Scientist: The target is the DNA repair protein RadC from Bacillota: MQNIDIVKVVMVREESLKTERFAIRSSRDADFVARRYLEGADREHFIVMMLDTKRVVNAIHTASIGSLDATIVHPREVYKAAILANASAIICAHNHPSGDHRPSEEDRQVTKRLVEAGLILGIDMLDHLVIGESDYTSLRSEGYM

The starting antibody Fv, numbered sequentially along each chain, is: VH: QVQLQESGPGLVKPSETLSLTCTVSGFSVSDNQNHWVRQAPGKGLEWLGVIYNLGVTDYNTPFTSRLTISVDTSKNQFSLKLSSVTAADTAVYYCARLDPNANWHWGQGTLVTVSS VL: EIVLTQSPDFQSVTPKEKVTITCRASQSVRKNLHWYQQKPDQSPKLLIKHASELLSGIPSRFSGSGSGTDFTLTINSLEAEDAATYYCQQTRSDILTFGQGTKLEIK

Here is the predicted structure of the unmutated complex.
């Protein structure tokens, strides 16, 4: 006798970020939202901002939490939330609690993998931000996307 | 060897739609950002817009109502349509591609003249 | 929109002289400022990315400096082949912009 589970897939709202609703038109806009969400983080977080067709952020998810040296970002963890949120596109961000916002080689490789995964899934990855103490770097603005 | 080649009519009548195609070889058109830039005779470079991997676009502000950039992955091409053209739209049109190492690859450019 | 203003618009110089071209941004672009060379009837050619990173194959007489709003392209000991128009470009904004260009003419 074998049981085959019949499952339901849902997205549950954990909490809400209170901010003015607006379309993301620049990496500065994306930094504003990401920095608000990451306020007070004491270690590296990798987050996914899920955009609708009008570039409005409708959901944010933390895909990974880790030490500065050990954050591993897998496409399945990033895109799982994006698929469930029916995102048209995503913008990713991660913080360096040290305040350094210079992208590492690892950041560039993660970005490449996420872009490739988005191609397969039909979800555009528009940017990846490295959030420092008072400033940020956009891999798109650097030309790494 | 990445190569980009612009193609399309060299002469367009005022009020009509300028239509150009960029054919990409060496890479898939969907792997990177694809851009259009133009240069009026004797003038500087003017960025028109970009199309991202799956069709999200950003257009320079003066062109948001007239410009459409699109991609055809089956032909490895991306295209520009600029509606309601005037003589001010006479320019050399370049397609350009940004690879993930922050290197730009430019087409040779094609002159489009808007004239009766 | 981020406006880039180059100076000078035009300069006529003797071979082997040092040339400085400036680019001023209307707001900070940090290091997302790039320099292009365009010779007549040619496509633009990227020389320097991120304000100061010289691309492979570009002669070492070219250098770039600056951050924020003020940037400089320097050409040490000009060669005849350096006669071209030079443009700065910013990629800080999703709307990319170019400077108006600086035309160098060599005697």
């Amino acid at each position: 006798m074998q049981n085959i589970d019949i499952v339901k897939v849902v997205m549950v709202r954990e909490e809400s970020l209170k901010t003015e609703r607006f379309a993301i038109r620049s990496s500065r806009d994306a930094d504003f939202v990401a920095r608000r969400y990451l306020e007070g983080a004491d270690r590296e977080h990798f987050i996914v901002m899920m955009l609708d067709t009008k570039r409005v952020v409708n959901a944010i998810h933390t895909a990974s939490i880790g030490s500065l040296d050990a954050t591993i970002v897998h496409p399945r963890e990033v895109y799982k939330a994006a698929i469930l949120a029916n995102a048209s596109a995503i913008i990713c961000a991660h913080n360096h609690p040290s305040g350094d916002h210079r992208p590492s080689e690892e950041d560039r490789q993660v970005t490449k993998r996420l872009v490739e995964a988005g191609l397969i899934l039909g979800i555009d990855m528009l940017d990846h931000l490295v959030i420092g103490e008072s400033d940020y770097t956009s891999l798109r603005s650097e030309g790494y996307m | 060897q990445v190569q980009l080649q612009e193609s399309g009519p060299g002469l367009v009548k005022p009020s009509e739609t300028l239509s150009l195609t960029c054919t990409v070889s060496g890479f898939s058109v969907s792997d990177n950002q694809n851009h259009w830039v133009r240069q009026a005779p004797g003038k500087g470079l003017e960025w028109l817009g970009v199309i991202y991997n799956l069709g999200v676009t950003d257009y320079n502000t003066p062109f948001t109502s007239r410009l459409t950039i699109s991609v055809d992955t089956s032909k490895n091409q991306f295209s520009l349509k600029l509606s309601s053209v005037t003589a001010a739209d006479t320019a050399v049109y370049y397609c350009a591609r940004l690879d993930p190492n922050a290197n730009w690859h430019w087409g040779q450019g094609t002159l489009v003249t808007v004239s009766s | 929109e981020i406006v880039l203003t180059q100076s000078p618009d035009f300069q006529s110089v003797t071979p082997k002289e040092k040339v400085t071209i400036t680019c001023r941004a209307s707001q900070s672009v940090r290091k997302n400022l790039h320099w292009y060379q365009q010779k007549p009837d040619q496509s633009p050619k990227l020389l320097i990315k991120h304000a100061s990173e010289l691309l492979s194959g570009i002669p070492s007489r070219f250098s770039g400096s600056g951050s924020g709003t003020d940037f400089t392209l320097t050409i040490n000991s000009l060669e005849a082949e350096d006669a071209a128009t030079y443009y700065c470009q910013q990629t800080r904004s999703d709307i990319l912009t170019f400077g108006q260009g600086t035309k160098l003419e060599i005697k």

Colleague: All structures and outcomes here are computed predictions, not measurements.

Scientist: Heavy-chain Asn53 rests against target Leu119, and its backbone hydrogen-bonds to Asp124. Is p.Asn53Trp an upgrade over the starting design?

Colleague: No, it's a predicted downgrade. The mutant has no reliable pose, so I can only suggest that tryptophan is too bulky here.

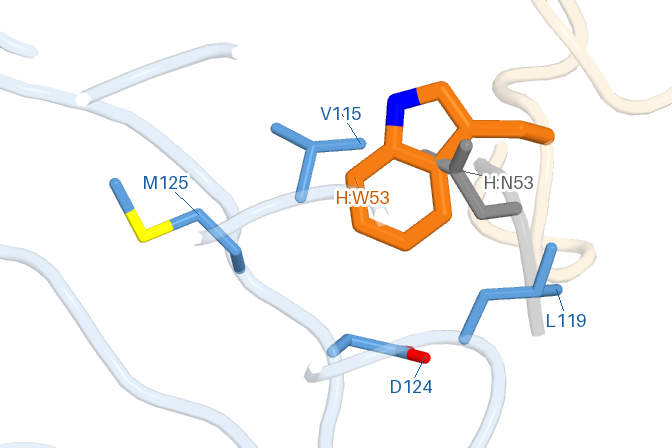
Heavy-chain p.Asn53Trp, with the old side chain gray, the new one orange, and target residues including Leu119 and Asp124 blue. Each close-up shows one of several predicted models, with close polar atoms joined by dashes; a bond that most other predictions lack is treated as absent in the text.

Scientist: Light-chain Thr91 touches and hydrogen-bonds to target Ser141. How does p.Thr91Asn affect affinity?

Colleague: Predicted affinity decreases. The pose is uncertain, but asparagine may not reproduce threonine's compact fit and hydroxyl bond.

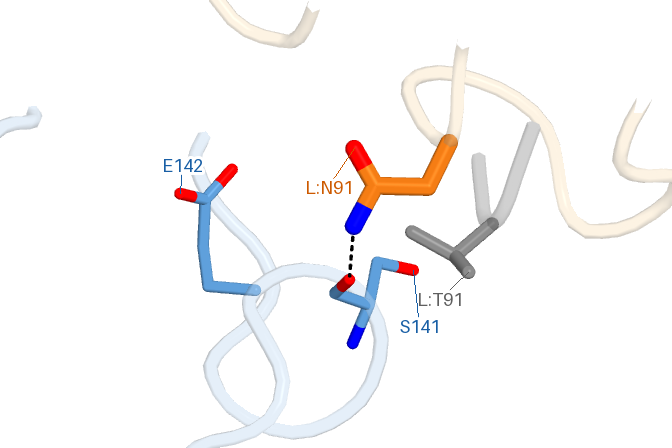
Light-chain p.Thr91Asn beside target Ser141 and Glu142.

Scientist: Light-chain His50 hydrogen-bonds to target Glu142 and lies against Tyr144. What's the likely effect of p.His50Tyr?

Colleague: Likely a loss in binding. No dependable pose emerges; perhaps the longer tyrosine cannot keep histidine's bonding geometry.

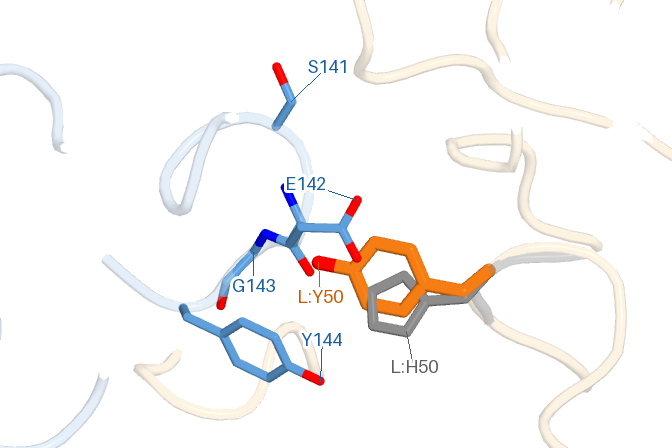
Light-chain p.His50Tyr overlaid on the earlier pose, near target Glu142 and Tyr144.

Scientist: Heavy-chain Leu54 contacts target Leu119, Gly122, Ile123 and Asp124. Is the p.Leu54Val mutant worse at binding?

Colleague: No, they're predicted to be comparable. Valine sits against target Asp124 and Leu126. Backbone bonds to Asp124 disappear while bonds to target Arg140 form elsewhere, possibly compensating. The starting design stands.

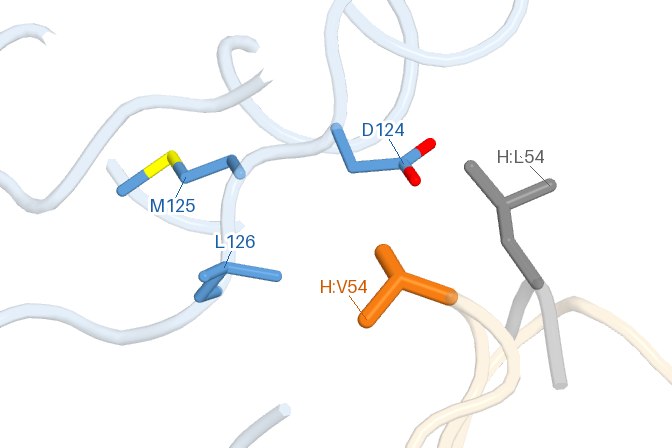
Heavy-chain p.Leu54Val near target Asp124 and Leu126, with the old binder overlaid on the new pose.

Scientist: The backbone of heavy-chain Gly55 hydrogen-bonds to target Asp124. Suppose someone swaps in p.Gly55Arg. Would that be an upgrade?

Colleague: Yes, a large predicted upgrade. Arginine lies against target Gly122 and forms a salt bridge with Asp124, while heavy-chain Gln33, Tyr52 and Asn53 gain bonds to the target's backbone. Pairing with that acidic side chain probably outweighs the neighboring contacts lost. This becomes the best design so far.

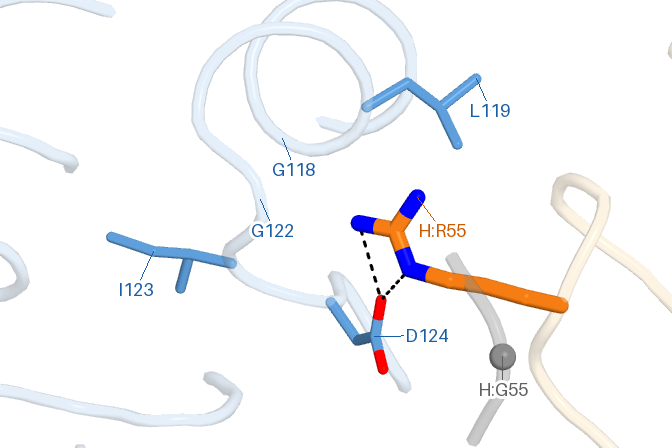
Heavy-chain p.Gly55Arg with target Gly122 and Asp124.

Scientist: Light-chain Ser93 makes no lasting contact with the target. Is p.Ser93Asp an upgrade over the best design so far?

Colleague: Yes, it's a predicted upgrade, and it carries forward. Aspartate only grazes target Ser26 and Arg140, while light-chain Ser28 gains a backbone bond to target Arg28. Negative charge plausibly suits this arginine-rich patch.

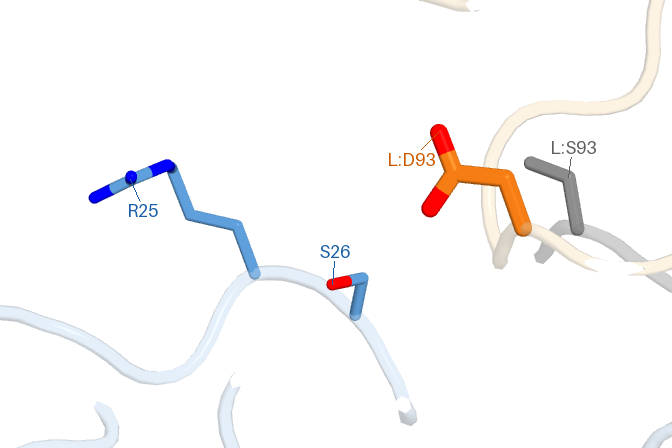
Light-chain p.Ser93Asp near target Arg25 and Ser26.

Scientist: Light-chain Asp94 touches target Ser26 and forms a salt bridge with Arg140. What does p.Asp94Phe do to affinity?

Colleague: There's no discernible predicted effect. The ring lies against target Arg25, Ser26 and Arg140, perhaps replacing charge pairing with surface contact. Aspartate stays.

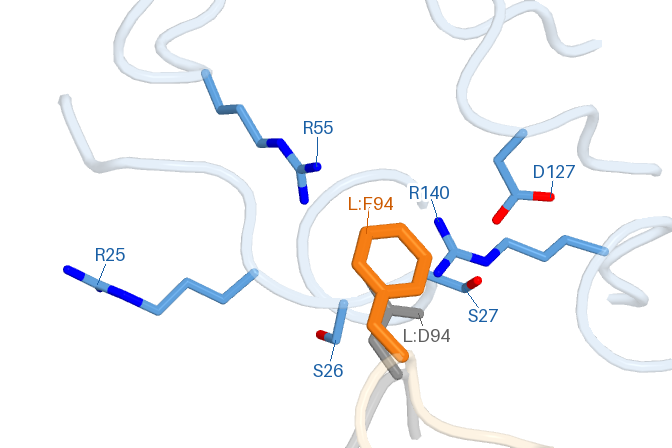
Light-chain p.Asp94Phe among target Arg25, Ser26 and Arg140.

Scientist: Heavy-chain Tyr52 bonds to the backbone of target Leu126 and contacts Arg140 and Met145. What's the likely effect of p.Tyr52Leu?

Colleague: Likely no real change, so tyrosine remains. Leucine keeps only the Arg140 contact, but heavy-chain Asn32 picks up target Met145, which may offset the loss.

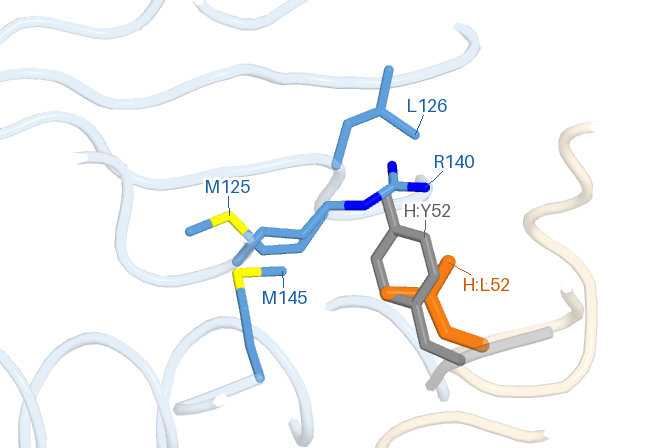
Heavy-chain p.Tyr52Leu with target Leu126, Arg140 and Met145.

Scientist: Heavy-chain Asn32 hydrogen-bonds to the backbone of target Gly143. Does the p.Asn32Ile mutant bind worse than the best design so far?

Colleague: No, they're comparable in the predictions. Isoleucine has no persistent target contact, suggesting that the bond contributes little. Asparagine stays.

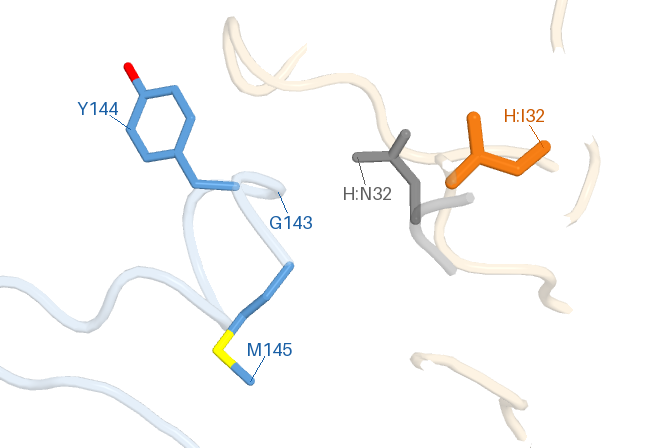
Heavy-chain p.Asn32Ile near target Gly143 and Met145.

Scientist: Suppose light-chain Asp94, against target Ser26 and Arg140, takes p.Asp94Glu. Would that be an upgrade?

Colleague: No, the prediction is more of a wash, and it isn't kept. Glutamate preserves the salt bridge and reaches the backbone of target Ser27, but also approaches the acidic Asp127, where repulsion may cancel the gain.

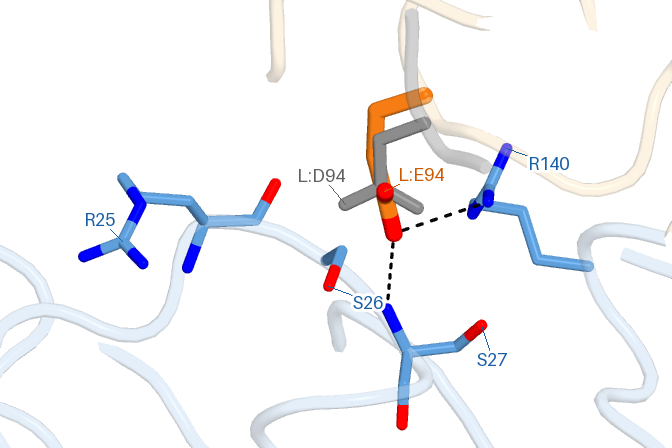
Light-chain p.Asp94Glu beside target Ser26, Ser27 and Arg140.

Scientist: Heavy-chain Val56 nestles against target Asp124 and Leu126. Is p.Val56Ile an upgrade?

Colleague: No, it's a predicted sideways move. Isoleucine touches the same residues, so its extra carbon apparently adds little. Valine remains.

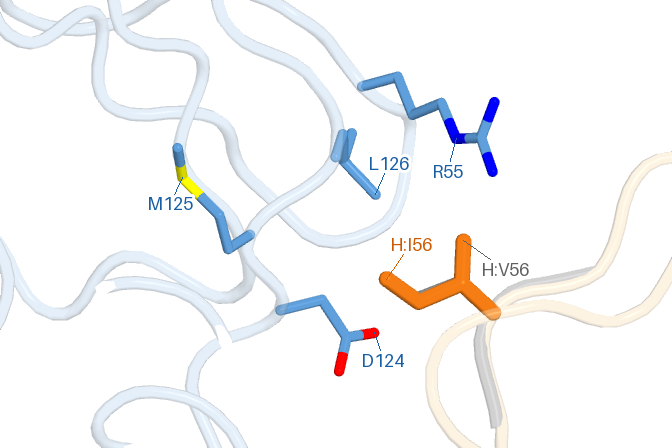
Heavy-chain p.Val56Ile with target Asp124 and Leu126.

Scientist: Heavy-chain Gln33 hydrogen-bonds to the target's backbone at Arg140 and Met145. How does p.Gln33Tyr affect affinity?

Colleague: Predicted affinity decreases sharply. Tyrosine touches both residues but bonds to neither, and heavy-chain Asn32 and Tyr52 also lose hydrogen bonds. Glutamine's amide probably anchors a network that the ring disrupts, and new light-chain contacts don't make up for it.

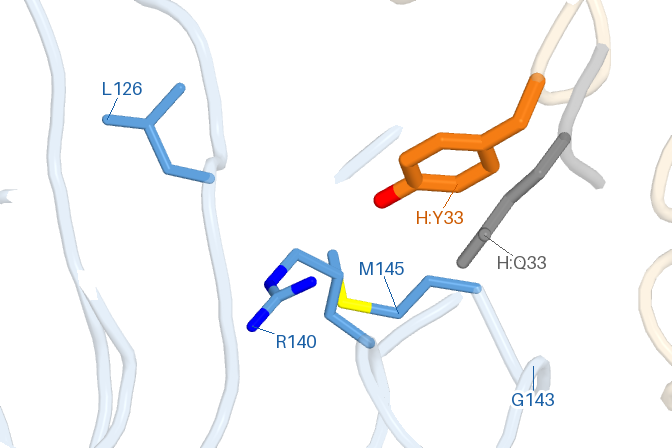
Heavy-chain p.Gln33Tyr beside target Arg140 and Met145.

Scientist: Heavy-chain Asp58 forms a salt bridge with the target's Arg55. What's the likely effect of p.Asp58Trp?

Colleague: Likely no real change, so aspartate stays. Tryptophan rests against target Arg25 and Arg55, and its broad ring may compensate for the missing charge.

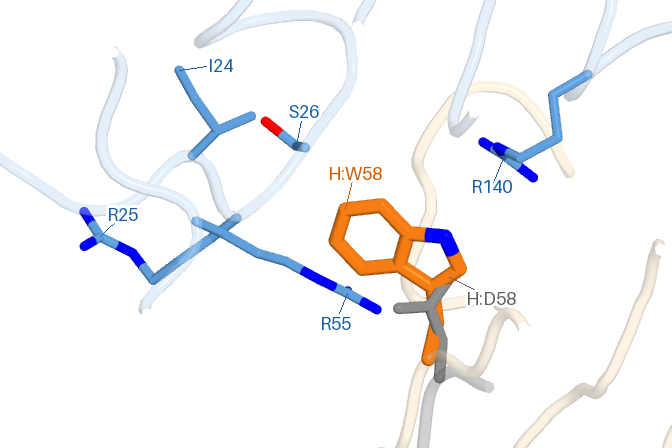
Heavy-chain p.Asp58Trp with target Arg25 and Arg55.

Scientist: Heavy-chain Asp99 only brushes target Glu142 and Gly143. Is the p.Asp99Glu mutant worse at binding?

Colleague: No, it's predicted to be better, and it becomes the best design so far. Glutamate's own contacts are just as faint and don't explain the gain. The effect may be indirect: heavy-chain Asn101 gains a backbone bond with target Glu142, heavy-chain Arg55 bonds to the backbone of target Leu119, and heavy-chain Asn53 meets target Met145.

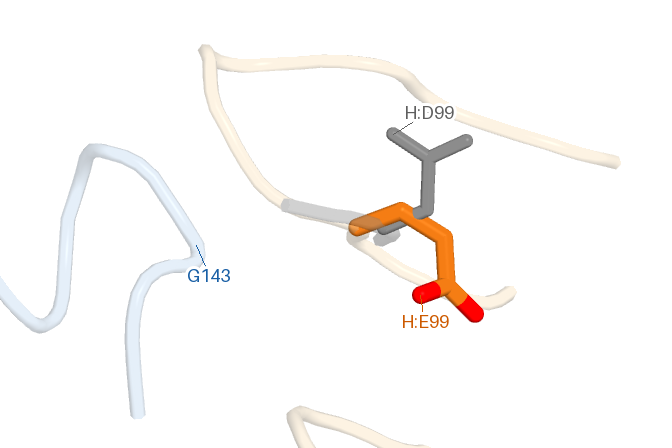
Heavy-chain p.Asp99Glu near target Gly143.

Scientist: Light-chain Asp94 still touches target Ser26 and pairs with Arg140. Would swapping in p.Asp94Phe be an upgrade in this background?

Colleague: No, it's again a predicted wash, and aspartate remains. Phenylalanine spreads across target Arg25, Ser26, Ser27 and Arg140, seemingly an even trade for the salt bridge.

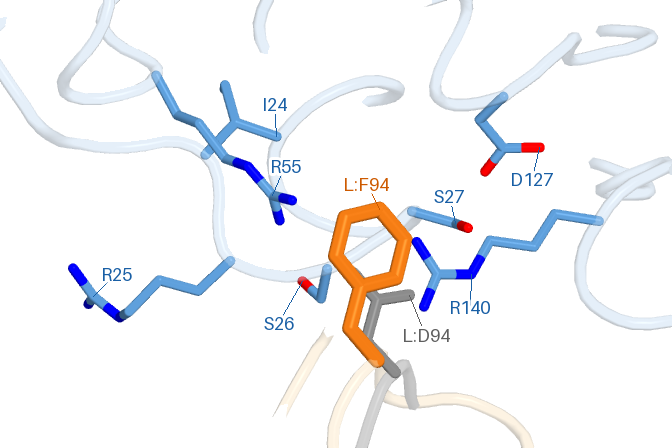
Light-chain p.Asp94Phe among target Arg25, Ser26, Ser27 and Arg140.

Scientist: Light-chain Arg30 forms a salt bridge with target Asp135. Is p.Arg30Val an upgrade over the best design so far?

Colleague: No, it's a predicted sideways move and isn't kept. Valine still touches Asp135, and light-chain Arg92 also pairs with that acid, which may make the lost bridge dispensable.

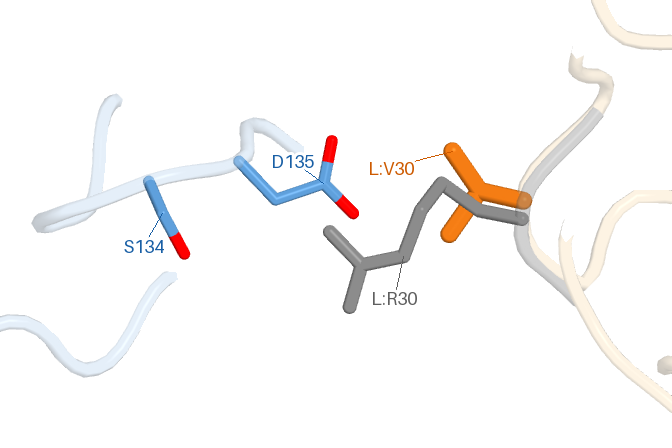
Light-chain p.Arg30Val beside target Ser134 and Asp135.

Scientist: Which design is best overall?

Colleague: The one combining heavy-chain p.Gly55Arg + p.Asp99Glu with light-chain p.Ser93Asp. It is predicted to bind far better than the start, and its modelled interface is a confident one. Its sequence is: VH: QVQLQESGPGLVKPSETLSLTCTVSGFSVSDNQNHWVRQAPGKGLEWLGVIYNLRVTDYNTPFTSRLTISVDTSKNQFSLKLSSVTAADTAVYYCARLEPNANWHWGQGTLVTVSS VL: EIVLTQSPDFQSVTPKEKVTITCRASQSVRKNLHWYQQKPDQSPKLLIKHASELLSGIPSRFSGSGSGTDFTLTINSLEAEDAATYYCQQTRDDILTFGQGTKLEIK

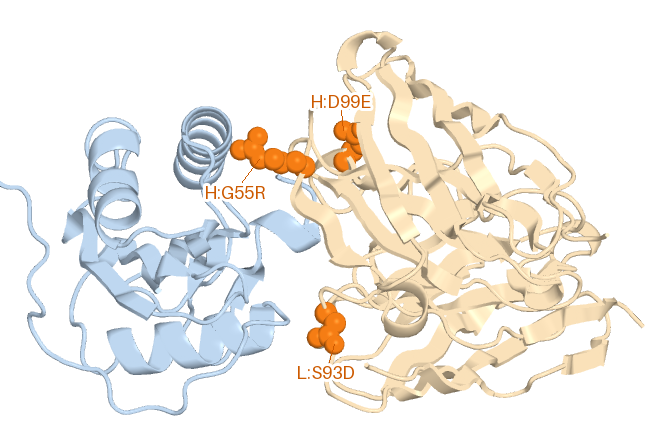
The final complex, with the target pale blue, the binder pale orange and the mutated side chains as orange spheres.

Scientist: What does this target want from a binder?

Colleague: The predictions favor matching its local charges. Arginine at heavy-chain position 55 pairs with target Asp124, beside heavy-chain Leu54 and Val56, whose nonpolar side chains cover target Leu119 and Leu126. Aspartate suits light-chain position 93, which forms a salt bridge with target Arg28 in the final model. Glutamate is favored at heavy-chain position 99, perhaps because it helps its loop meet the target's backbone at Glu142.

Some salt bridges appear replaceable: light-chain position 94 and heavy-chain position 58 accept aromatic rings against target arginines, and light-chain position 30 accepts valine, all without predicted gain.

The predictions also favor keeping the polar side chains that engage the target's C-terminal stretch: heavy-chain Gln33 above all, along with light-chain His50 and Thr91. The mutations to avoid put tyrosine at heavy-chain 33 or light-chain 50, tryptophan at heavy-chain 53, or asparagine at light-chain 91.